User: The target is an S-protein homolog from fabids: MNQILILLFILLLTKTEAAWNSRHVEIINDLGLKTDLTIHCKSKDDDLGVHLLRFQESFWINFKLNILGGTLFFCSFQWPGNFHHLDVYNQERDNVPPKKCRTCSYKIRSDGGHRFNQEFQDFTDFFPWNKE
The starting design is an 89-residue minibinder: MSLAEDVALKERLDEKWLLEGLTQAEFERNEEVEARIIRAGGAELAYAILMRVIEAIGEGLPPENREKYDRFRREQEEDFEAYVRRQAQ

Structure prediction before any mutation:
Amino acid sequence: MNQILILLFILLLTKTEAAWNSRHVEIINDLGLKTDLTIHCKSKDDDLGVHLLRFQESFWINFKLNILGGTLFFCSFQWPGNFHHLDVYNQERDNVPPKKCRTCSYKIRSDGGHRFNQEFQDFTDFFPWNKE
Amino acid sequence: MSLAEDVALKERLDEKWLLEGLTQAEFERNEEVEARIIRAGGAELAYAILMRVIEAIGEGLPPENREKYDRFRREQEEDFEAYVRRQAQ
Repeated sequence: MNQILILLFILLLTKTEAAWNSRHVEIINDLGLKTDLTIHCKSKDDDLGVHLLRFQESFWINFKLNILGGTLFFCSFQWPGNFHHLDVYNQERDNVPPKKCRTCSYKIRSDGGHRFNQEFQDFTDFFPWNKE
Repeated sequence: MSLAEDVALKERLDEKWLLEGLTQAEFERNEEVEARIIRAGGAELAYAILMRVIEAIGEGLPPENREKYDRFRREQEEDFEAYVRRQAQ
């Protein structure tokens, strides 16, 4: 029996046991097989550090919303010749119908973030890079 | 940790969350204690703890925050009801 496989399965199960009031952002590198993505995410309260994502690797941000609103996570995205910013969670944008997301999953491509849409079951919601 | 100790910790973490927000480390700690509470007493126990803390905080809120508090409270109720329906399927 492969202990690493069992531990990974357990981690996946426990990660989704969180209560009804948690929110999640997933950032996926979809730039291409040979392009690593460097990200740096922050909120008002946390600097989540610099992370290198290989093609198809994910970084997760798990949090709860502020009672009075204003939860914001913003990230920089860097690869050769490219440096961009995107707000990956904005409570006033992302916790409001019709496109309220509990898990906000983004595929990062050269033109911006492509977010998973539960109705279409595909990454159809486009978020262009923040203006410089 | 006993269940009583876990309930007390959950109450403290929920209060901090609602008044100040949590760091990532505190969020992870809160998730761990919540999971233990749910295993021991079900999601209804975790919900009851949160709602008790929400109610206590609401008594002290300045008037300018009342509408946001009411919206947040309704959202928690709606999200929990939806969660319970999913578990029953």
Where do they meet?

Model: All structures and binding effects here are computed predictions, and experiments could show something different. The helical binder sits mostly against target loops. Its Y47, F80 and Y83 gather around the target's W20, while its L18, Y69 and F72 lie against the target's I67. Binder E75 and D79 form salt bridges with a basic patch made of target R23, K100 and R102.

User: What happens to affinity for the target when Y47K is introduced into the binder?

Model: Predicted affinity rises, and this variant becomes the current lead. In helix 3, the tyrosine rests against target W20, whereas the lysine only grazes it. Binder L50 now packs against W20, E34 hydrogen-bonds to it, and F27 reaches target S22. Removing the bulky ring may let these other residues settle around the loop.

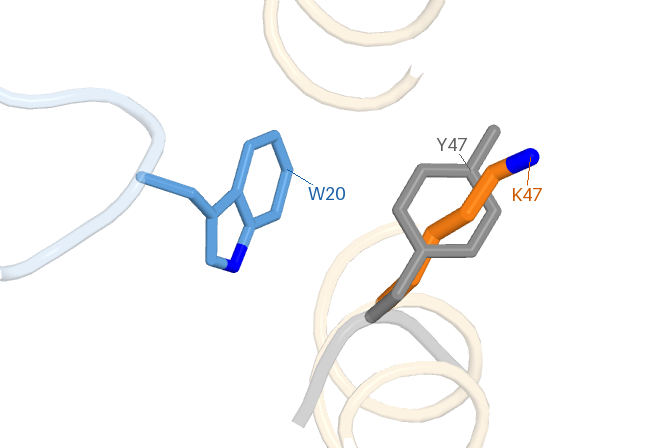
Y47K beside target W20, with the old side chain in gray, the new one in orange and the target's residues in blue. Here and below, any dashes link polar atoms that lie close in one sampled model; the discussion ignores those that don't recur across predictions.

User: Where does the Y83F variant land relative to the current lead?

Model: On par in the predictions, so Y83 stays. Either ring at this helix 4 position lies against target W20, and phenylalanine also touches target E17. The hydroxyl appears to matter little.

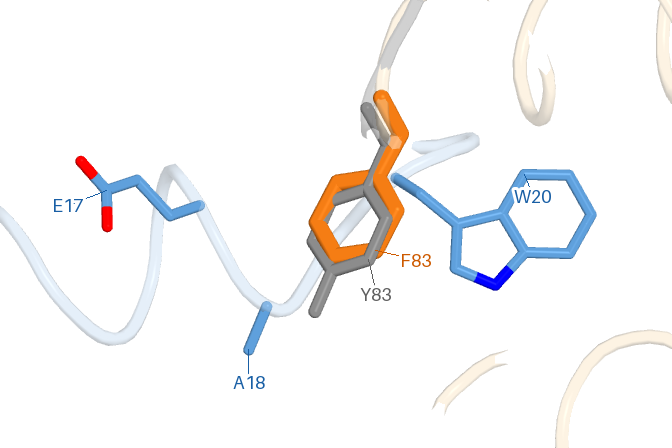
Y83F with target E17, A18 and W20.

User: Would E34K be considered an affinity-maturing change?

Model: No, it sharply erodes predicted affinity. E34, in helix 2, hydrogen-bonds to target W20, and the lysine variant cannot be placed reliably on the target. A lysine side chain cannot accept that bond and might also be repelled by the nearby target K64.

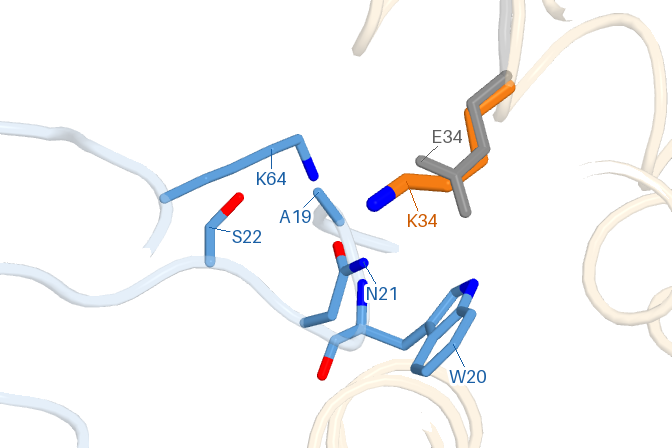
E34K laid onto the earlier design's pose, near target W20, N21, S22 and K64.

User: True or false: F72Y would cost the binder some of its binding to the target.

Model: True, a great deal of predicted binding is lost. F72, in helix 4, nestles against target N66 and I67, while the tyrosine variant has no dependable binding mode. The added hydroxyl may lack room or a polar partner there.

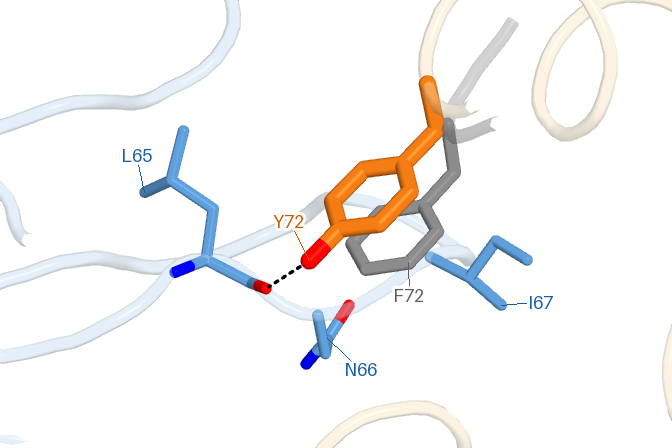
F72Y beside target L65, N66 and I67.

User: What happens to affinity with F72M?

Model: Modelled affinity falls steeply, and the binder's placement becomes uncertain. Methionine is hydrophobic, but its flexible chain probably cannot reproduce the flat face that phenylalanine offers target N66 and I67.

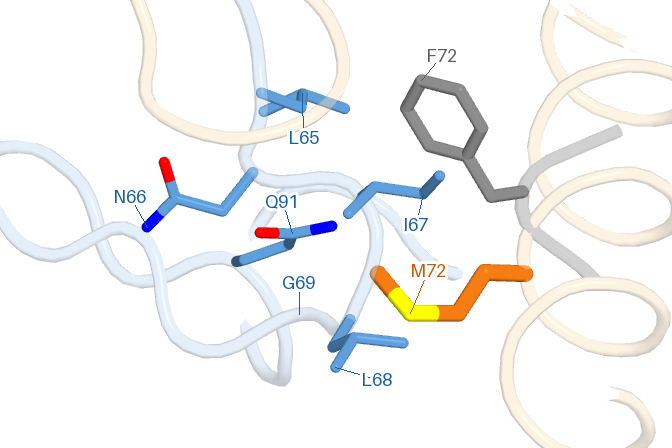
F72M overlaid on the earlier pose, with target L65 through G69 and Q91.

User: Where does F72H land relative to the current lead?

Model: Far below it in predicted binding, with no trustworthy pose. Histidine keeps a flat ring but is smaller and more polar, which suggests that a ring alone is not enough beside target I67.

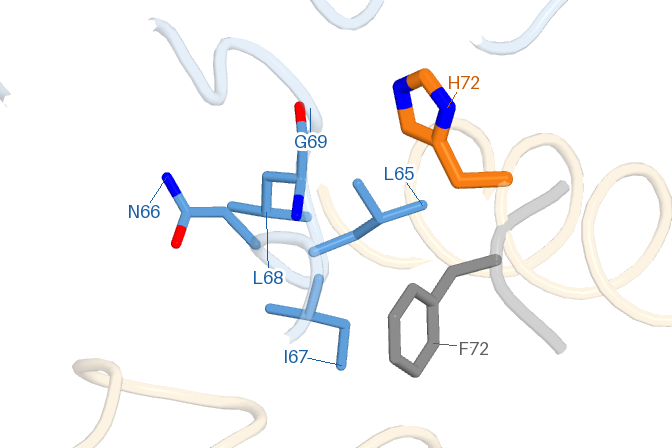
F72H overlaid on the earlier pose, with target L65 through G69.

User: Would D79E count as affinity maturation?

Model: No, it erodes computed affinity. D79, in helix 4, touches target W20 and pairs with target R23 and R102. Glutamate keeps all of that and adds a salt bridge to target K100, but binder E75 loses its hydrogen bond to target N95. The longer side chain may disturb the neighboring polar network more than the extra bridge repays.

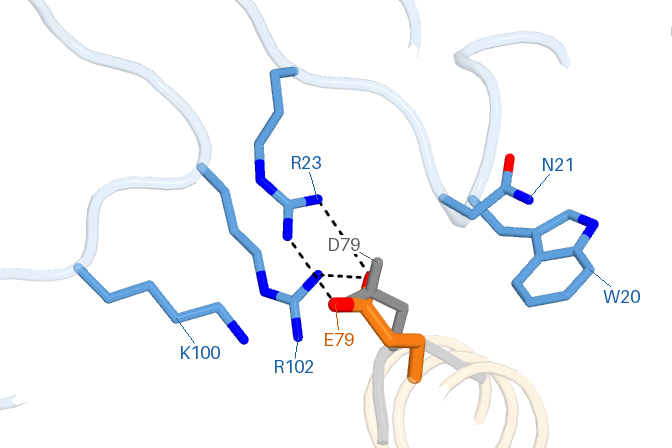
D79E among target W20, R23, K100 and R102.

User: True or false: R86Q would cost the binder some binding.

Model: True, binding is predicted to weaken. R86, near the end of helix 4, sits close to the target's R102, another positive charge. Glutamine removes that apparent repulsion and makes no lasting contact of its own. The contacts do not explain the loss.

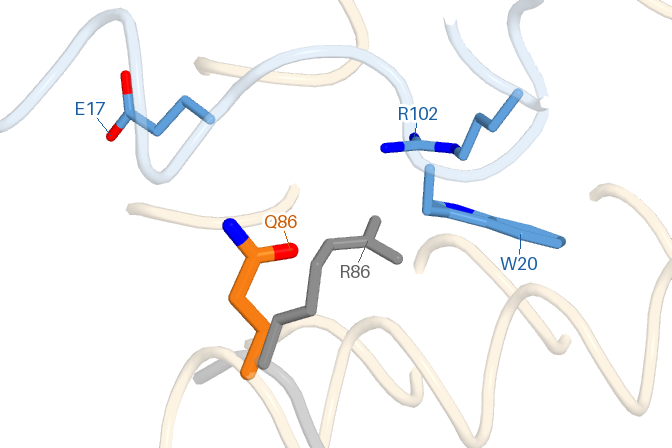
R86Q with target E17, W20 and R102.

User: What does Y83K do to affinity?

Model: Predicted affinity drops sharply. The tyrosine lies against target W20, and the lysine variant finds no convincing pose. Since phenylalanine is tolerated here, the likely problem is trading an aromatic surface for a flexible, charged chain.

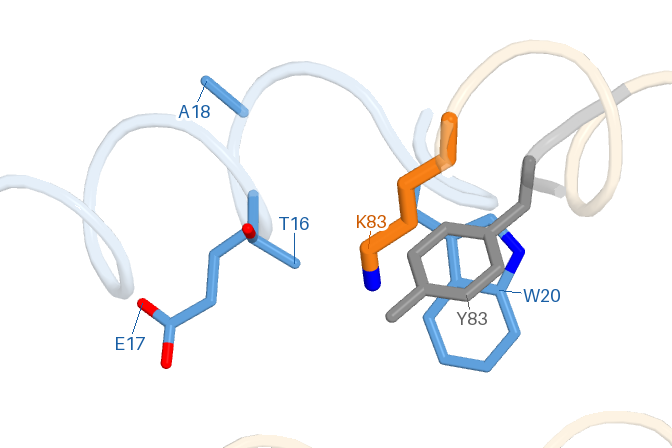
Y83K near target T16, E17, A18 and W20.

User: Where does Q76M land against the current lead?

Model: About level in predicted binding, so Q76 stays. This helix 4 glutamine packs against target W20 and hydrogen-bonds to target N21, while methionine only brushes them. Binder Y83 gains a hydrogen bond to the backbone of target E17, which may offset the loss.

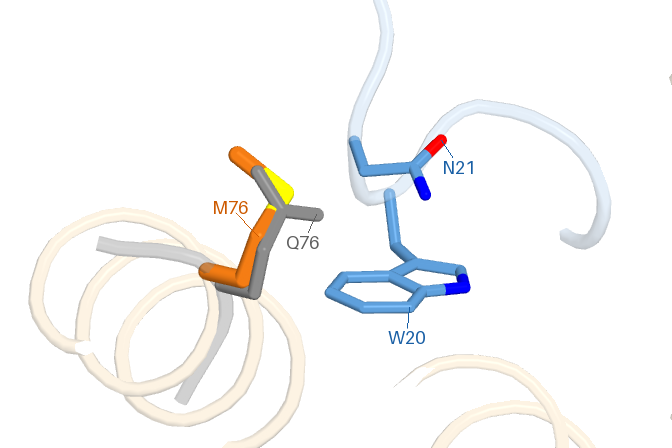
Q76M beside target W20 and N21.

User: Would W17L be considered an affinity-maturing mutation?

Model: Yes, it matures predicted affinity and joins Y47K in the current lead. In helix 1, leucine keeps the tryptophan's packing against target K64 but gives up its hydrogen bond to the backbone of target L65. Binder L18 gains a backbone-to-backbone hydrogen bond with target I67, and binder E34 gains a salt bridge to K64.

The smaller side chain may let this loop seat better. That apparently outweighs binder K10 coming close to the like-charged K64, F27 and E31 losing contact with target S22, and Q76 losing its bond to target N21.

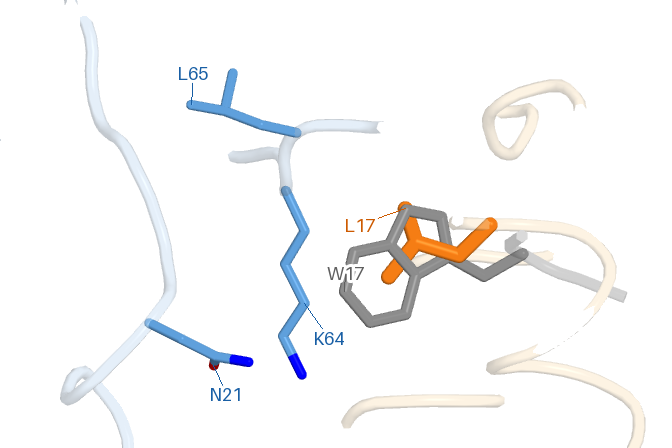
W17L with target N21, K64 and L65.

User: True or false: A43Y would cost the binder some binding.

Model: True, and the predicted loss is large. A43, in helix 3, has no persistent contact with the target, and the variant's pose is unreliable, so contacts offer no explanation. A large ring may simply not fit where the alanine does.

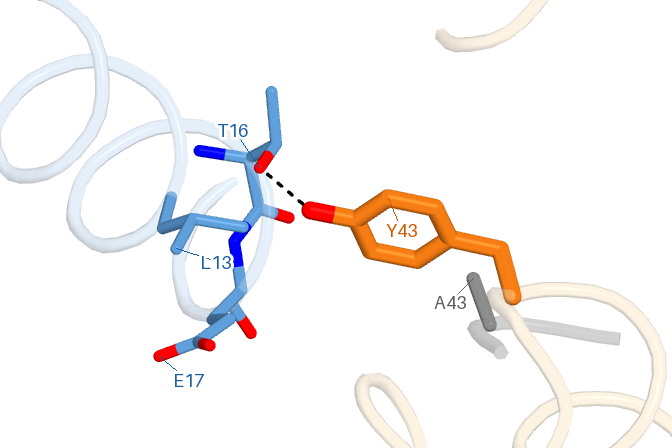
A43Y with target L13, T16 and E17.

User: What happens to affinity when Q87N is introduced?

Model: Computed affinity holds steady, and the current lead is unchanged. The shorter amide at the end of helix 4 loses a hydrogen bond to target T16, while binder Q76 regains its bond to target N21. These changes may cancel, or neither may matter much.

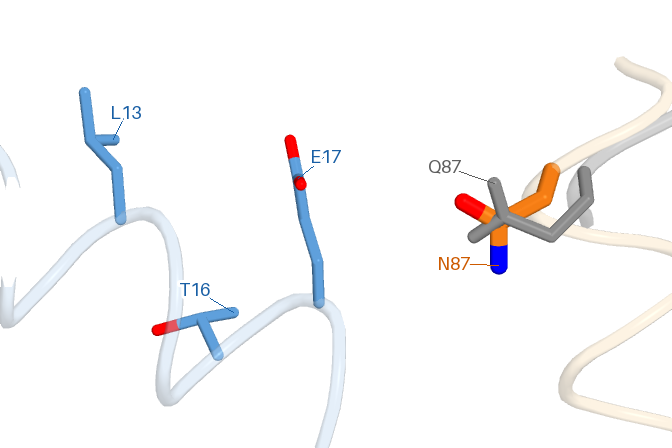
Q87N with target L13, T16 and E17.

User: Where does F72L land relative to the current lead?

Model: Far below it, by prediction. In the current lead, F72 lies along target L65, N66 and I67, and leucine leaves the complex without a well-defined arrangement. Together with the tyrosine, methionine and histidine variants, this suggests that the loop needs both the shape and the nonpolar character of phenylalanine.

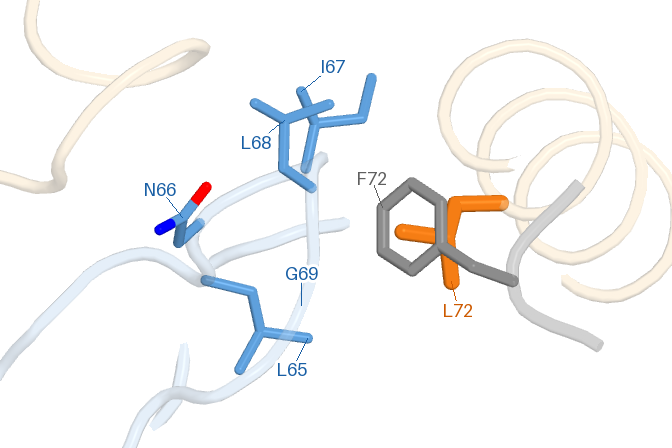
F72L beside target L65 through G69.

User: Would F80E mature affinity?

Model: No, it erodes modelled affinity. F80, in helix 4, packs against target W20, whereas glutamate touches target T16 and the binder shifts. Binder F72 picks up W20 but leaves target L65, K47 loses its packing against W20, and D79 loses its salt bridge to target R23. Putting a charge into the hydrophobic cluster around W20 seems to unsettle the wider interface.

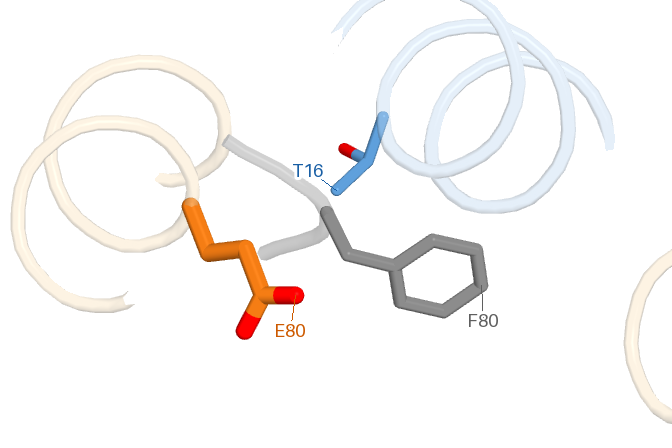
F80E with target T16, the old binder laid onto the new pose.

User: True or false: E34P would cost the binder some binding.

Model: True, much of the expected binding is lost, and no pose stands out as reliable. In the current lead, E34 both hydrogen-bonds to target W20 and pairs with target K64. Proline can replace neither interaction, and it may also distort helix 2.

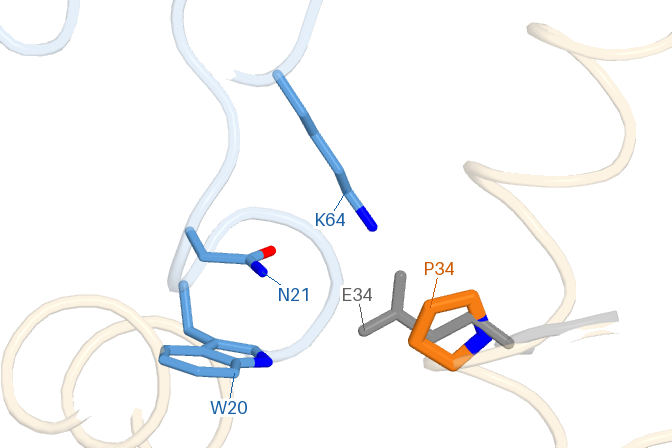
E34P laid onto the earlier design's pose, near target W20, N21 and K64.

User: What happens to affinity with I54L?

Model: Predicted affinity rises, and the mutation is carried into the current lead. The isoleucine in helix 3 has no consistent target contact, but leucine reaches target I67, while binder I57 loses its contact with that residue. Moving the branch point outward probably gives a better fit against I67, and leucine is also generally more at home in a helix.

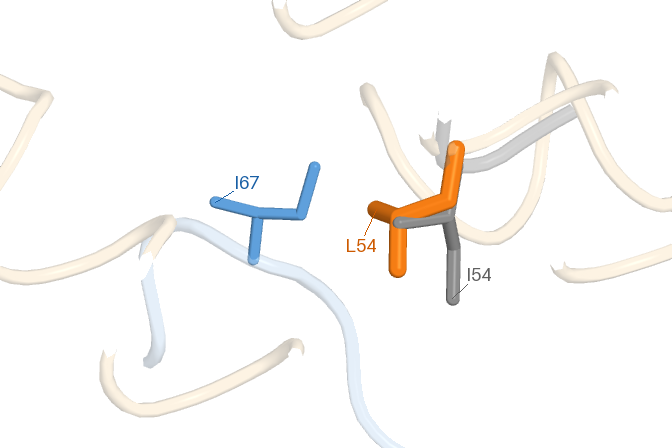
I54L beside target I67.

User: Where does E75R land relative to the current lead?

Model: Far below it in predicted binding. E75, in helix 4, forms salt bridges with target R23 and K100 and a hydrogen bond with target N95. The arginine variant has no credible pose, plausibly because it points a positive charge at an already positive patch.

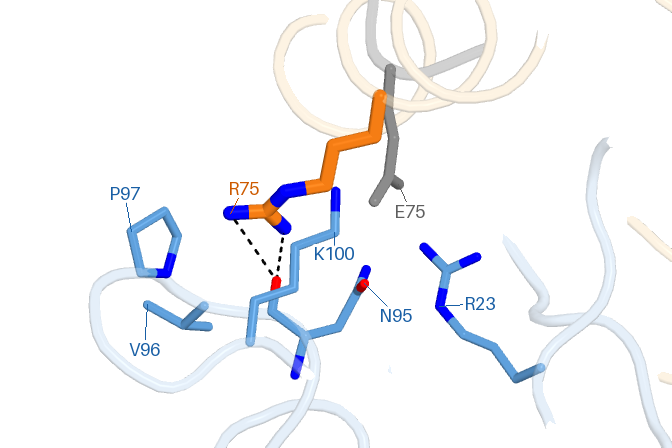
E75R among target R23, N95 and K100.

User: Which design is best overall?

Model: The one combining W17L, Y47K and I54L. It is predicted to bind far better than the starting design, and its interface is modelled with confidence.
Its sequence is: MSLAEDVALKERLDEKLLLEGLTQAEFERNEEVEARIIRAGGAELAKAILMRVLEAIGEGLPPENREKYDRFRREQEEDFEAYVRRQAQ

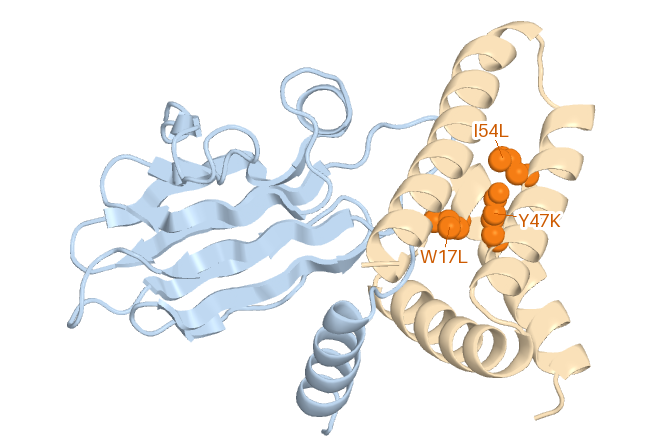
The final complex, with the target in pale blue, the binder in pale orange and the side chains that differ from the start as orange spheres.

User: What does this target want from a binder?

Model: The predictions favor well-fitted, mostly nonpolar packing around the target's I67 and W20. Around I67, that means binder L18, L54, Y69 and especially F72, where every replacement tried does far worse. Around W20, they favor aromatic rings at binder positions 80 and 83, supported by L50 and with lysine preferred to tyrosine at 47. Beside target K64, where binder F27 also packs, leucine is preferred to tryptophan at 17.

They also favor acidic side chains facing the target's positive charges: binder E34 toward K64, and E75 and the shorter D79 toward the patch around R23. Binder positions 76 and 87 tolerate the mutations tried.

The changes to avoid, by these predictions, are charge reversal at binder positions 34 and 75, proline at 34, a charged residue replacing the ring at 80 or 83, and a bulky ring at 43. An extra salt bridge or the removal of a like-charge pair is no guarantee either, since both D79E and R86Q weaken predicted binding.